# Reading a nanobody interface on an N-acetyltransferase

The target is an N-acetyltransferase family protein from Sphingosinicellaceae. The site spans two helices and neighbouring strands and loops, offering charged side chains, nonpolar surface and exposed backbone.

Target sequence: MADPAIIRDARADDDAGILAIVNDAILNTTAWYDHAPWTTEHVAEWRTAKLATGLPLIIADVANGVAGFGTFGPFRARQAYAGTAEHSVYISNTSRGHGYGRQLLEALIGLARTRGLHTLVGGVDSLNAGSLAFHRALGFEEAGRLREVGRKFDRWLTLVFMQKLL

Starting nanobody sequence: QVQLVESGGGLVQPGGRLRLSCAASGFIFKYYAMQWYRQSPGTERELVAAISSSGDDIDYGDSVKGRFTISRDNAKTTVYLEMNSLKPEDTATYYCSAMKAFTRYWGRGTQVTVSS

This is the structural model for those sequences.
């Protein structure tokens, strides 16, 4: 049984671990709807942009490594959406199955409540049964499906929105 | 209501130093990243420094790296900007900032003037 992760804010020393997780998701999965791998500079720019805009980026820290990360940002830009955030949680390929995703998403839920947000929404690929089950276990419900809105690995991808009212 | 109140601005000679403070209220300060921005007449506000909620991550604008230091005291709900080696181009109104529920809040600003 693995020890719980330490959940903390990201810092510059985490960039390599974050990069490995991001690029595995981009190149090898449908969990990240992008095509080109990131560079170390892209991670640093992304992390410092979160810092500058006041958006959270948190780390599951285990045995001197990054087991996963979580974040949220605006669901949509218009003012009426200001109570709704879209979240993301990603776990290192080698760290899955240890409850770190639960720790991260519980922390994001807590941050969202503290910051006065009303709704969290996460986009999950329809064939990612593990992520769908994971979200349901934490009290998210399917709020909609957008069929064939993504394209990756020569197939059309269906995006499922999982929603939690806070 | 989010309130951010800056202080510590003033007139200083080139090479001088100032320390700005921003007292925050109306939110649970320790859960929010904080930022300093500045604006000169005729320009857009530019990021000067940002600090994470824990203080473990910090970023500076290129023009102030090595001269300015951001810090925070979560017990006093205050964020600071220590400004050293001030130059005339640092003359600006300095604003404390935080984002709550995706709305950015600003203080009224404090004027820093570096005269020569």
């Amino acid at each position: 049984m693995a020890d719980p992760a330490i959940i903390r804010d990201a810092r510059a020393d985490d960039d390599a671990g974050i990069l490995a997780i991001v690029n595995d998701a981009i190149l090898n999965t449908t969990a990240w709807y992008d095509h080109a791998p990131w560079t170390t500079e892209h991670v640093a720019e992304w992390r410092t942009a979160k810092l500058a805009t006041g958006l959270p980026l948190i780390i599951a820290d285990v045995a001197n490594g990054v087991a996963g990360f979580g974040t949220f940002g605006p669901f949509r830009a218009r003012q009426a959406y200001a109570g709704t955030a879209e979240h993301s949680v990603y776990i290192s390929n080698t760290s899955r199955g240890h409850g770190y995703g639960r720790q991260l998403l519980e922390a994001l839920i807590g941050l969202a409540r503290t910051r006065g947000l009303h709704t969290l929404v996460g986009g999950v690929d329809s064939l990612n049964a593990g992520s769908l089950a994971f979200h349901r276990a934490l009290g998210f419900e399917e709020a909609g499906r957008l069929r064939e809105v993504g394209r990756k690995f020569d197939r059309w991808l269906t995006l499922v929105f999982m929603q939690k009212l806070l | 209501q989010v309130q951010l109140v800056e202080s510590g601005g003033g007139l200083v000679q080139p090479g001088g130093r100032l320390r700005l403070s921003c007292a925050a209220s109306g939110f649970i300060f320790k859960y929010y990243a904080m930022q300093w921005y500045r604006q000169s007449p005729g320009t857009e506000r530019e990021l000067v420094a940002a600090i994470s909620s824990s203080g473990d991550d910090i970023d500076y604008g290129d023009s102030v790296k090595g001269r300015f230091t951001i810090s925070r005291d979560n017990a006093k709900t205050t964020v600071y900007l220590e400004m050293n080696s001030l130059k005339p181009e640092d003359t600006a109104t300095y604003y404390c900032s935080a984002m709550k529920a995706f709305t950015r809040y600003w203080g009224r600003g404090t004027q820093v003037t570096v005269s020569s």

Numbering is sequential along each chain, and every mutation is in the nanobody. Each variant is built on and compared with the baseline, the best design so far. All structures and binding outcomes here are computed, and none is measured.

## 1. Position 59

What does Asp59 to Thr do in CDR2?

Prediction: It should boost binding. Aspartate rests against the target's Thr48; threonine keeps that contact and adds Leu51. A neutral side chain with a methyl group plausibly suits this partly nonpolar helix face better than a charge. Thr59 enters the baseline.

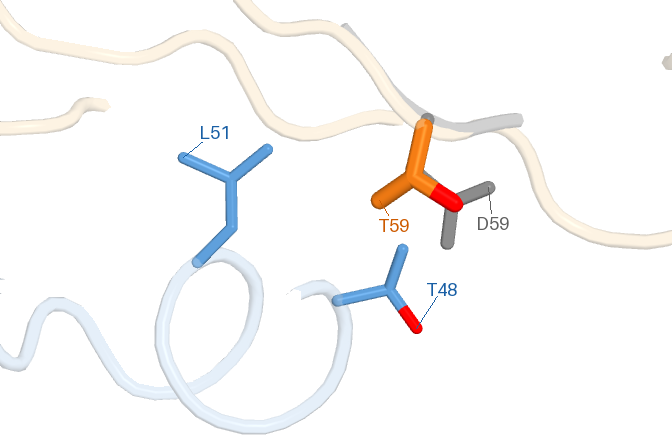
Asp59 to Thr beside Thr48 and Leu51, with the old side chain gray, the new one orange and target residues blue. Each close-up shows one of several predicted models, with close polar atoms joined by dashes; some don't hold up in repeat predictions, and the text doesn't count them.

## 2. Positions 54 and 100

What follows from Ser54 to Asp with Lys100 to Gly?

Prediction: The pair is expected to diminish binding sharply, and no reliable pose emerges. Ser54 hydrogen-bonds to the target's Asp9 through backbone and side chain, so aspartate would bring like charges together. Lys100 only grazes the target's Arg115, but glycine could loosen CDR3.

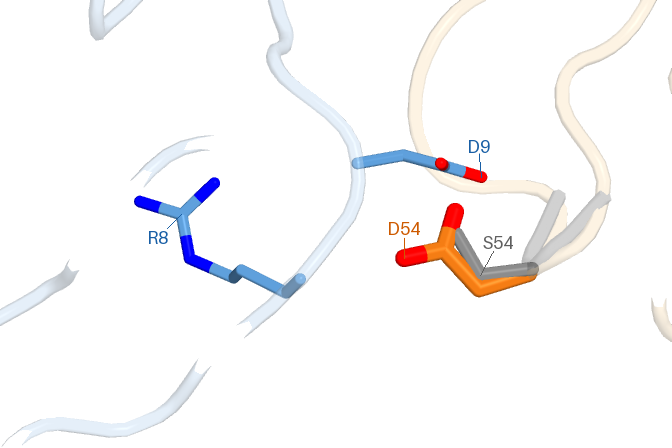
Ser54 to Asp near the target's Arg8 and Asp9.

## 3. Positions 28 and 100

How does Ile28 to Tyr fare alongside Lys100 to Tyr?

Prediction: Modelled binding diminishes greatly, with no dependable placement. Ile28 in CDR1 lies against the target's Thr114, and Lys100 is near Arg115. Either new ring might crowd that helix end.

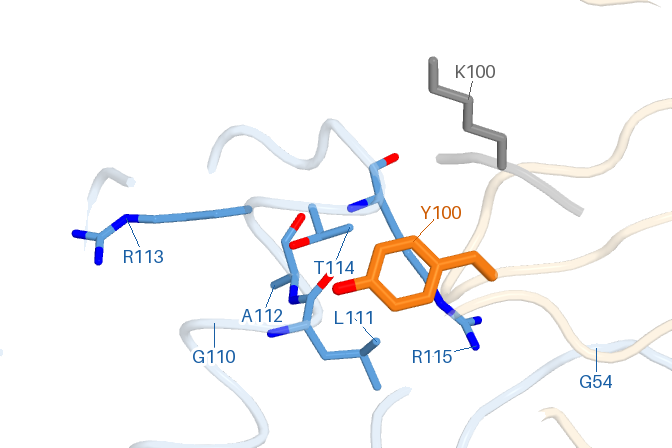
Lys100 to Tyr, overlaid on the earlier pose, near target residues including Leu111, Thr114 and Arg115.

## 4. Positions 32 and 52

What about Tyr32 to Arg with Ser52 to Asp?

Prediction: Together they are predicted to diminish binding severely, leaving the pose uncertain. Tyr32 lies on the target's Arg115 and hydrogen-bonds to the Thr114 backbone, while Ser52 touches Asp9. Each mutation places a charge beside a like one, so repulsion is plausible at both.

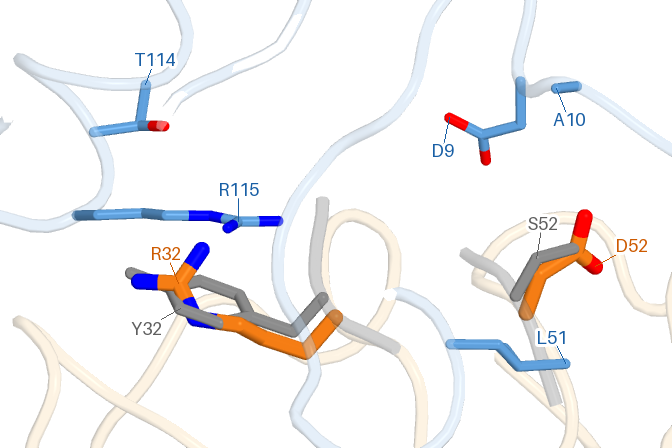
Tyr32 to Arg and Ser52 to Asp near the target's Asp9, Thr114 and Arg115.

## 5. Positions 28 and 102

What comes of Ile28 to Leu with Phe102 to Leu?

Prediction: A large boost in binding is expected. Leu28 keeps the contact with the target's Thr114. In CDR3, Leu102 gives up the ring's contacts with Leu55 and Phe72, retains Gly73, Pro74, Ala82, Ala85 and Leu117, and adds a backbone-to-backbone hydrogen bond with Ala82.

The nanobody's Met99 now reaches the target's Leu55, and its Ala101 reaches Leu117. The smaller side chain may let the loop settle closer, though neither mutation is tested alone. Both join the baseline.

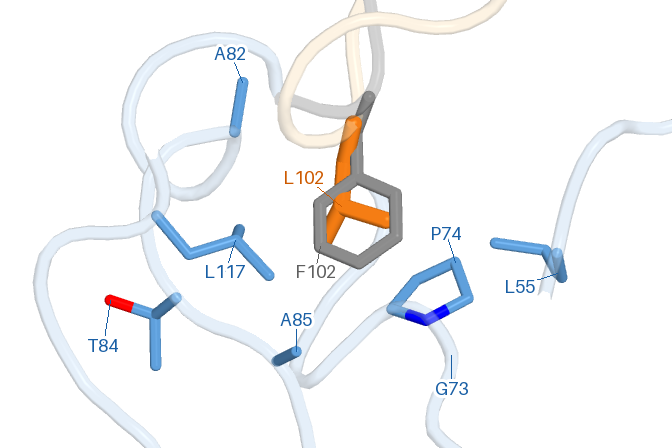
Phe102 to Leu among target residues including Leu55, Pro74, Ala82 and Leu117.

## 6. Position 50

What is the effect of Ala50 to Leu?

Prediction: This mutation alone should diminish binding drastically, and the complex cannot be modelled with confidence. Ala50 in CDR2 already touches the target's Leu51. Leucine matches that chemistry but probably lacks room.

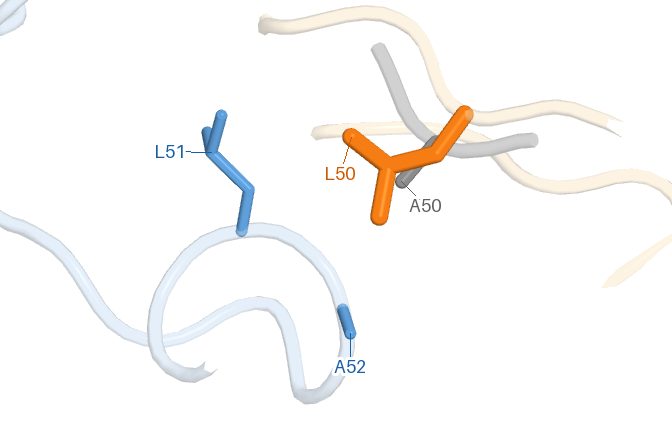
Ala50 to Leu beside the target's Leu51 and Ala52.

## 7. Positions 31 and 32

How does CDR1 respond to Tyr31 to Phe with Tyr32 to Ile?

Prediction: Binding is predicted to diminish. Phe31 keeps the target's Thr114 and a backbone hydrogen bond to Arg115, but loses Leu111. Ile32 still touches Arg115 but lacks tyrosine's bond to the Thr114 backbone, and may cover the arginine less well than a flat ring. The cost cannot be assigned to either mutation.

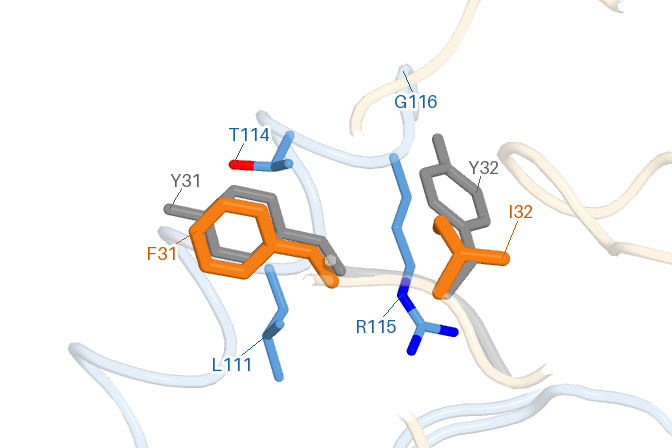
Tyr31 to Phe and Tyr32 to Ile near the target's Leu111, Thr114 and Arg115.

## 8. Positions 32 and 33

What happens with Tyr32 to Lys and Ala33 to His?

Prediction: Computed binding diminishes steeply, without a trustworthy pose. Lysine replaces the ring on the target's Arg115 with a potentially repelling charge. Ala33 just brushes Leu51, Gly54 and Arg115, in a gap that may be too narrow for histidine.

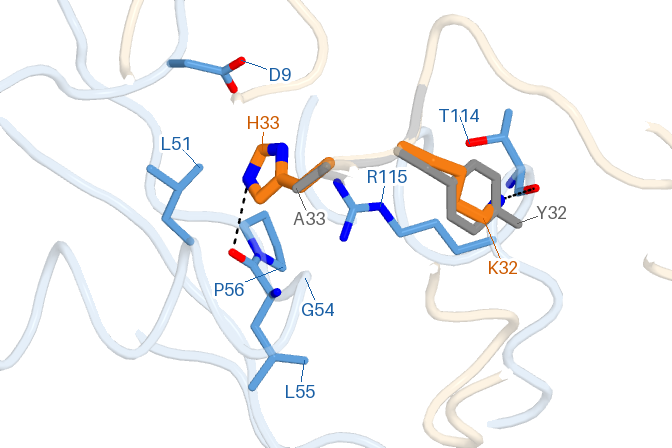
Tyr32 to Lys and Ala33 to His near target residues including Leu51, Gly54 and Arg115.

## 9. Position 59

Where does Thr59 to Trp lead?

Prediction: It is expected to diminish binding greatly. Tryptophan touches the target's Thr48 but loses Leu51, and the framework's Tyr37 loses its hydrogen bond to the target's Ala52 backbone. The bulky ring seems to disturb how the nanobody sits on this helix.

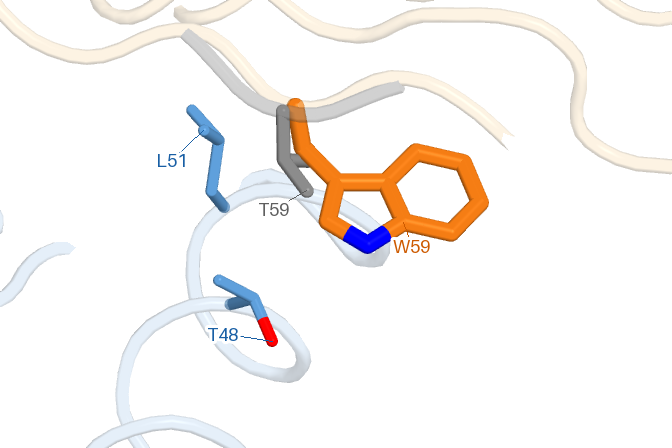
Thr59 to Trp beside the target's Thr48 and Leu51.

## 10. Positions 35 and 50

What results from Gln35 to Phe with Ala50 to Tyr?

Prediction: A large drop in binding is predicted, with no credible pose. Gln35 touches the target's Ala52 and hydrogen-bonds to the Leu51 backbone, a bond phenylalanine cannot make. Tyr50 adds bulk against Leu51, where leucine already appears too large.

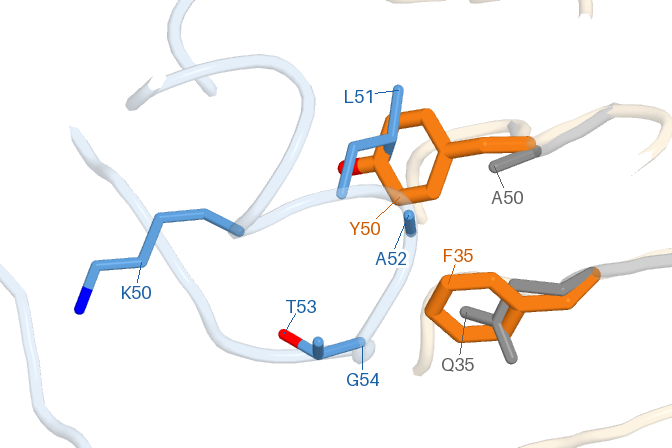
Gln35 to Phe and Ala50 to Tyr, overlaid on the earlier pose, near the target's Lys50 to Gly54.

## 11. Positions 52 and 102

How do Ser52 to Asn and Leu102 to Lys fare together?

Prediction: They should diminish binding strongly, and the placement becomes unreliable. Lysine brings a charge into Leu102's largely nonpolar pocket, among the target's Pro74, Ala82, Ala85 and Leu117. That is a likely cost, although asparagine may also fit poorly where Ser52 touches Asp9.

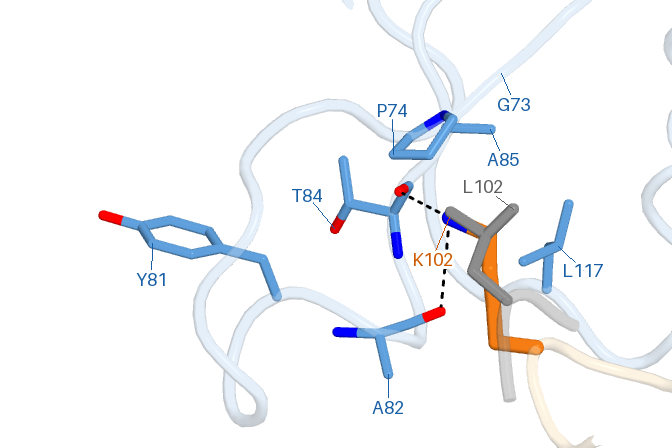
Leu102 to Lys among target residues including Pro74, Ala82, Ala85 and Leu117.

## 12. Position 35

What does Gln35 to Tyr do?

Prediction: Expected binding diminishes sharply, and no pose is convincing. Tyrosine can donate a hydrogen bond, but its rigid ring probably cannot place that donor where glutamine meets the target's Leu51 backbone.

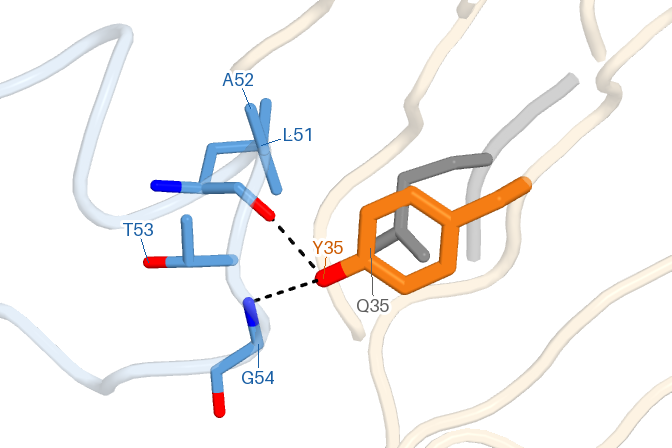
Gln35 to Tyr near the target's Leu51 to Gly54.

## 13. Positions 28 and 32

What follows from Leu28 to Asn with Tyr32 to Trp?

Prediction: The variant is predicted to diminish binding heavily, leaving its position unresolved. Asparagine removes nonpolar packing against the target's Thr114, while tryptophan may be too broad for tyrosine's place on Arg115. Either could be responsible.

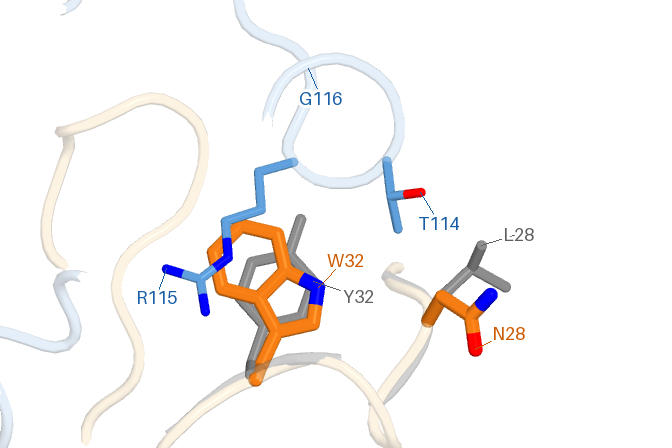
Leu28 to Asn and Tyr32 to Trp near the target's Thr114, Arg115 and Gly116.

## 14. Positions 32 and 99

What about Tyr32 to Phe with Met99 to Thr?

Prediction: The pair should boost binding. Phe32 stays on the target's Arg115 without the hydrogen bond to Thr114, so that bond appears dispensable here. Thr99 trades methionine's packing on Thr53 and Leu55 for a hydrogen bond to the Thr53 backbone and contact with Gly54, while the nanobody's Arg104 loses its packing on Thr53.

A short hydroxyl side chain plausibly suits this exposed backbone, though the mutations' contributions cannot be separated. The baseline takes both.

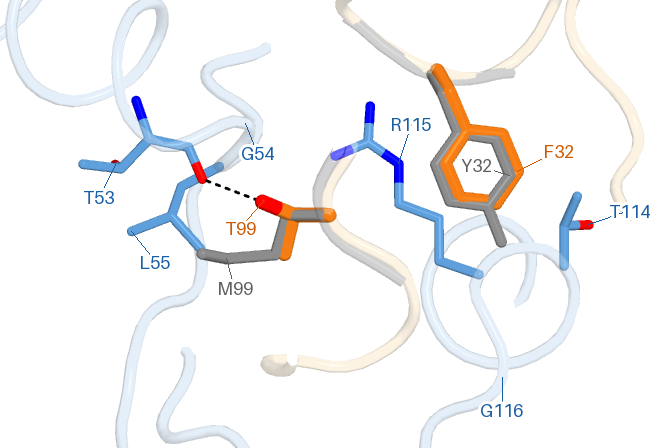
Tyr32 to Phe and Met99 to Thr near target residues including Thr53, Gly54 and Arg115.

## 15. Position 35

What is the effect of Gln35 to Arg?

Prediction: It greatly diminishes predicted binding, and no secure pose remains. Arginine offers donors for the target's Leu51 backbone, but is longer and charged. Together with the aromatic variants, this suggests a confined space suited to glutamine's size and neutral amide.

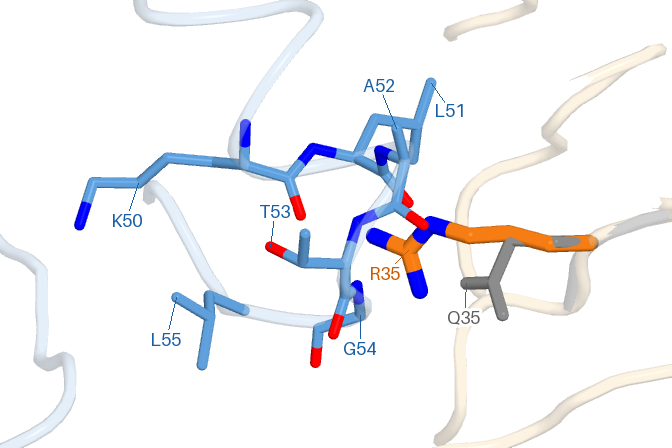
Gln35 to Arg, overlaid on the earlier pose, near the target's Lys50 to Leu55.

## 16. Positions 31 and 53

What comes of Tyr31 to His with Ser53 to Ala?

Prediction: These mutations are expected to diminish binding. His31 preserves the packing on the target's Thr114 and the backbone bond to Arg115. Ala53 loses serine's hydrogen bond and scarcely reaches Asp9. That lost bond is the visible explanation, though histidine may contribute.

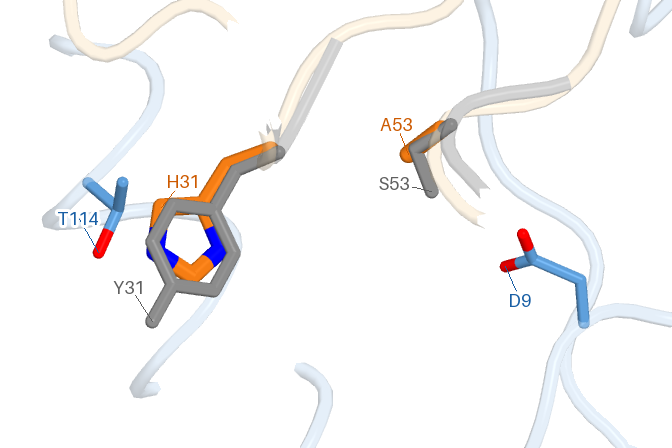
Tyr31 to His and Ser53 to Ala near the target's Thr114 and Asp9.

## 17. Positions 28 and 103

How does Leu28 to Phe fare with Thr103 to Ser?

Prediction: Modelled binding diminishes greatly, with no reliable pose. Leu28 rests on the target's Thr114, where a ring may fit badly, while Thr103 hardly touches Ala82. These sparse contacts do not explain so large a loss.

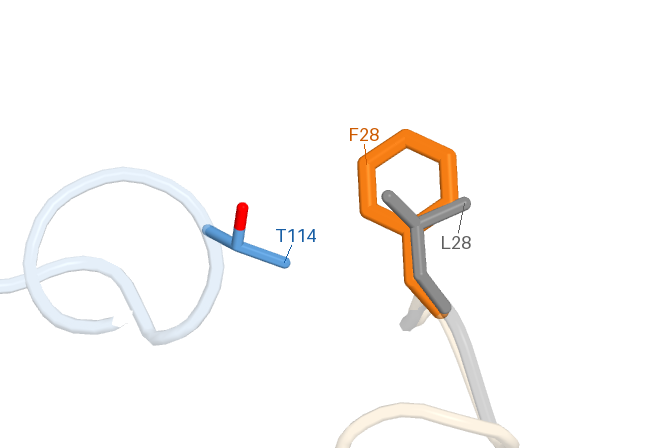
Leu28 to Phe, overlaid on the earlier pose, beside the target's Thr114.

## What this target wants

The best design is variant 14, carrying Ile28 to Leu, Tyr32 to Phe, Asp59 to Thr, Met99 to Thr and Phe102 to Leu. Its interface is confidently modelled, and it is predicted to bind far better than the start.

Final sequence: QVQLVESGGGLVQPGGRLRLSCAASGFLFKYFAMQWYRQSPGTERELVAAISSSGDDITYGDSVKGRFTISRDNAKTTVYLEMNSLKPEDTATYYCSATKALTRYWGRGTQVTVSS

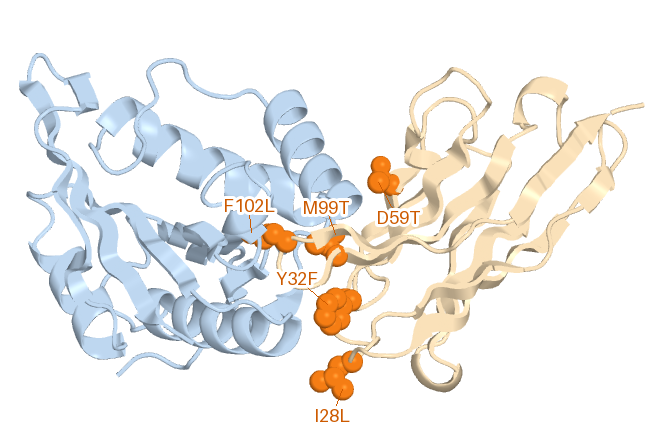
The final complex, with the target pale blue, the nanobody pale orange and side chains that differ from the start as orange spheres.

Along the target's Arg47 to Thr53 helix, the predictions favor a close fit: small Ala50 and Thr59 against Leu51, an Asp57 salt bridge to Arg47, and hydrogen bonds from Gln35, Tyr37, Thr99 and Arg104 to the target's backbone. Single mutations argue most directly against bulk at 50 and 59 and against replacing Gln35 with tyrosine or arginine.

Elsewhere the evidence comes from paired mutations. The predictions favor Leu102 in the nonpolar pocket by the target's Pro74 and Leu117, aliphatic Leu28 and aromatic Tyr31 against Thr114, a six-membered ring at 32 on Arg115, and serine hydroxyls at 53 and 54 for Asp9. They disfavor acids near Asp9, positive charges near Arg115, rings at 28 and a charge in the pocket.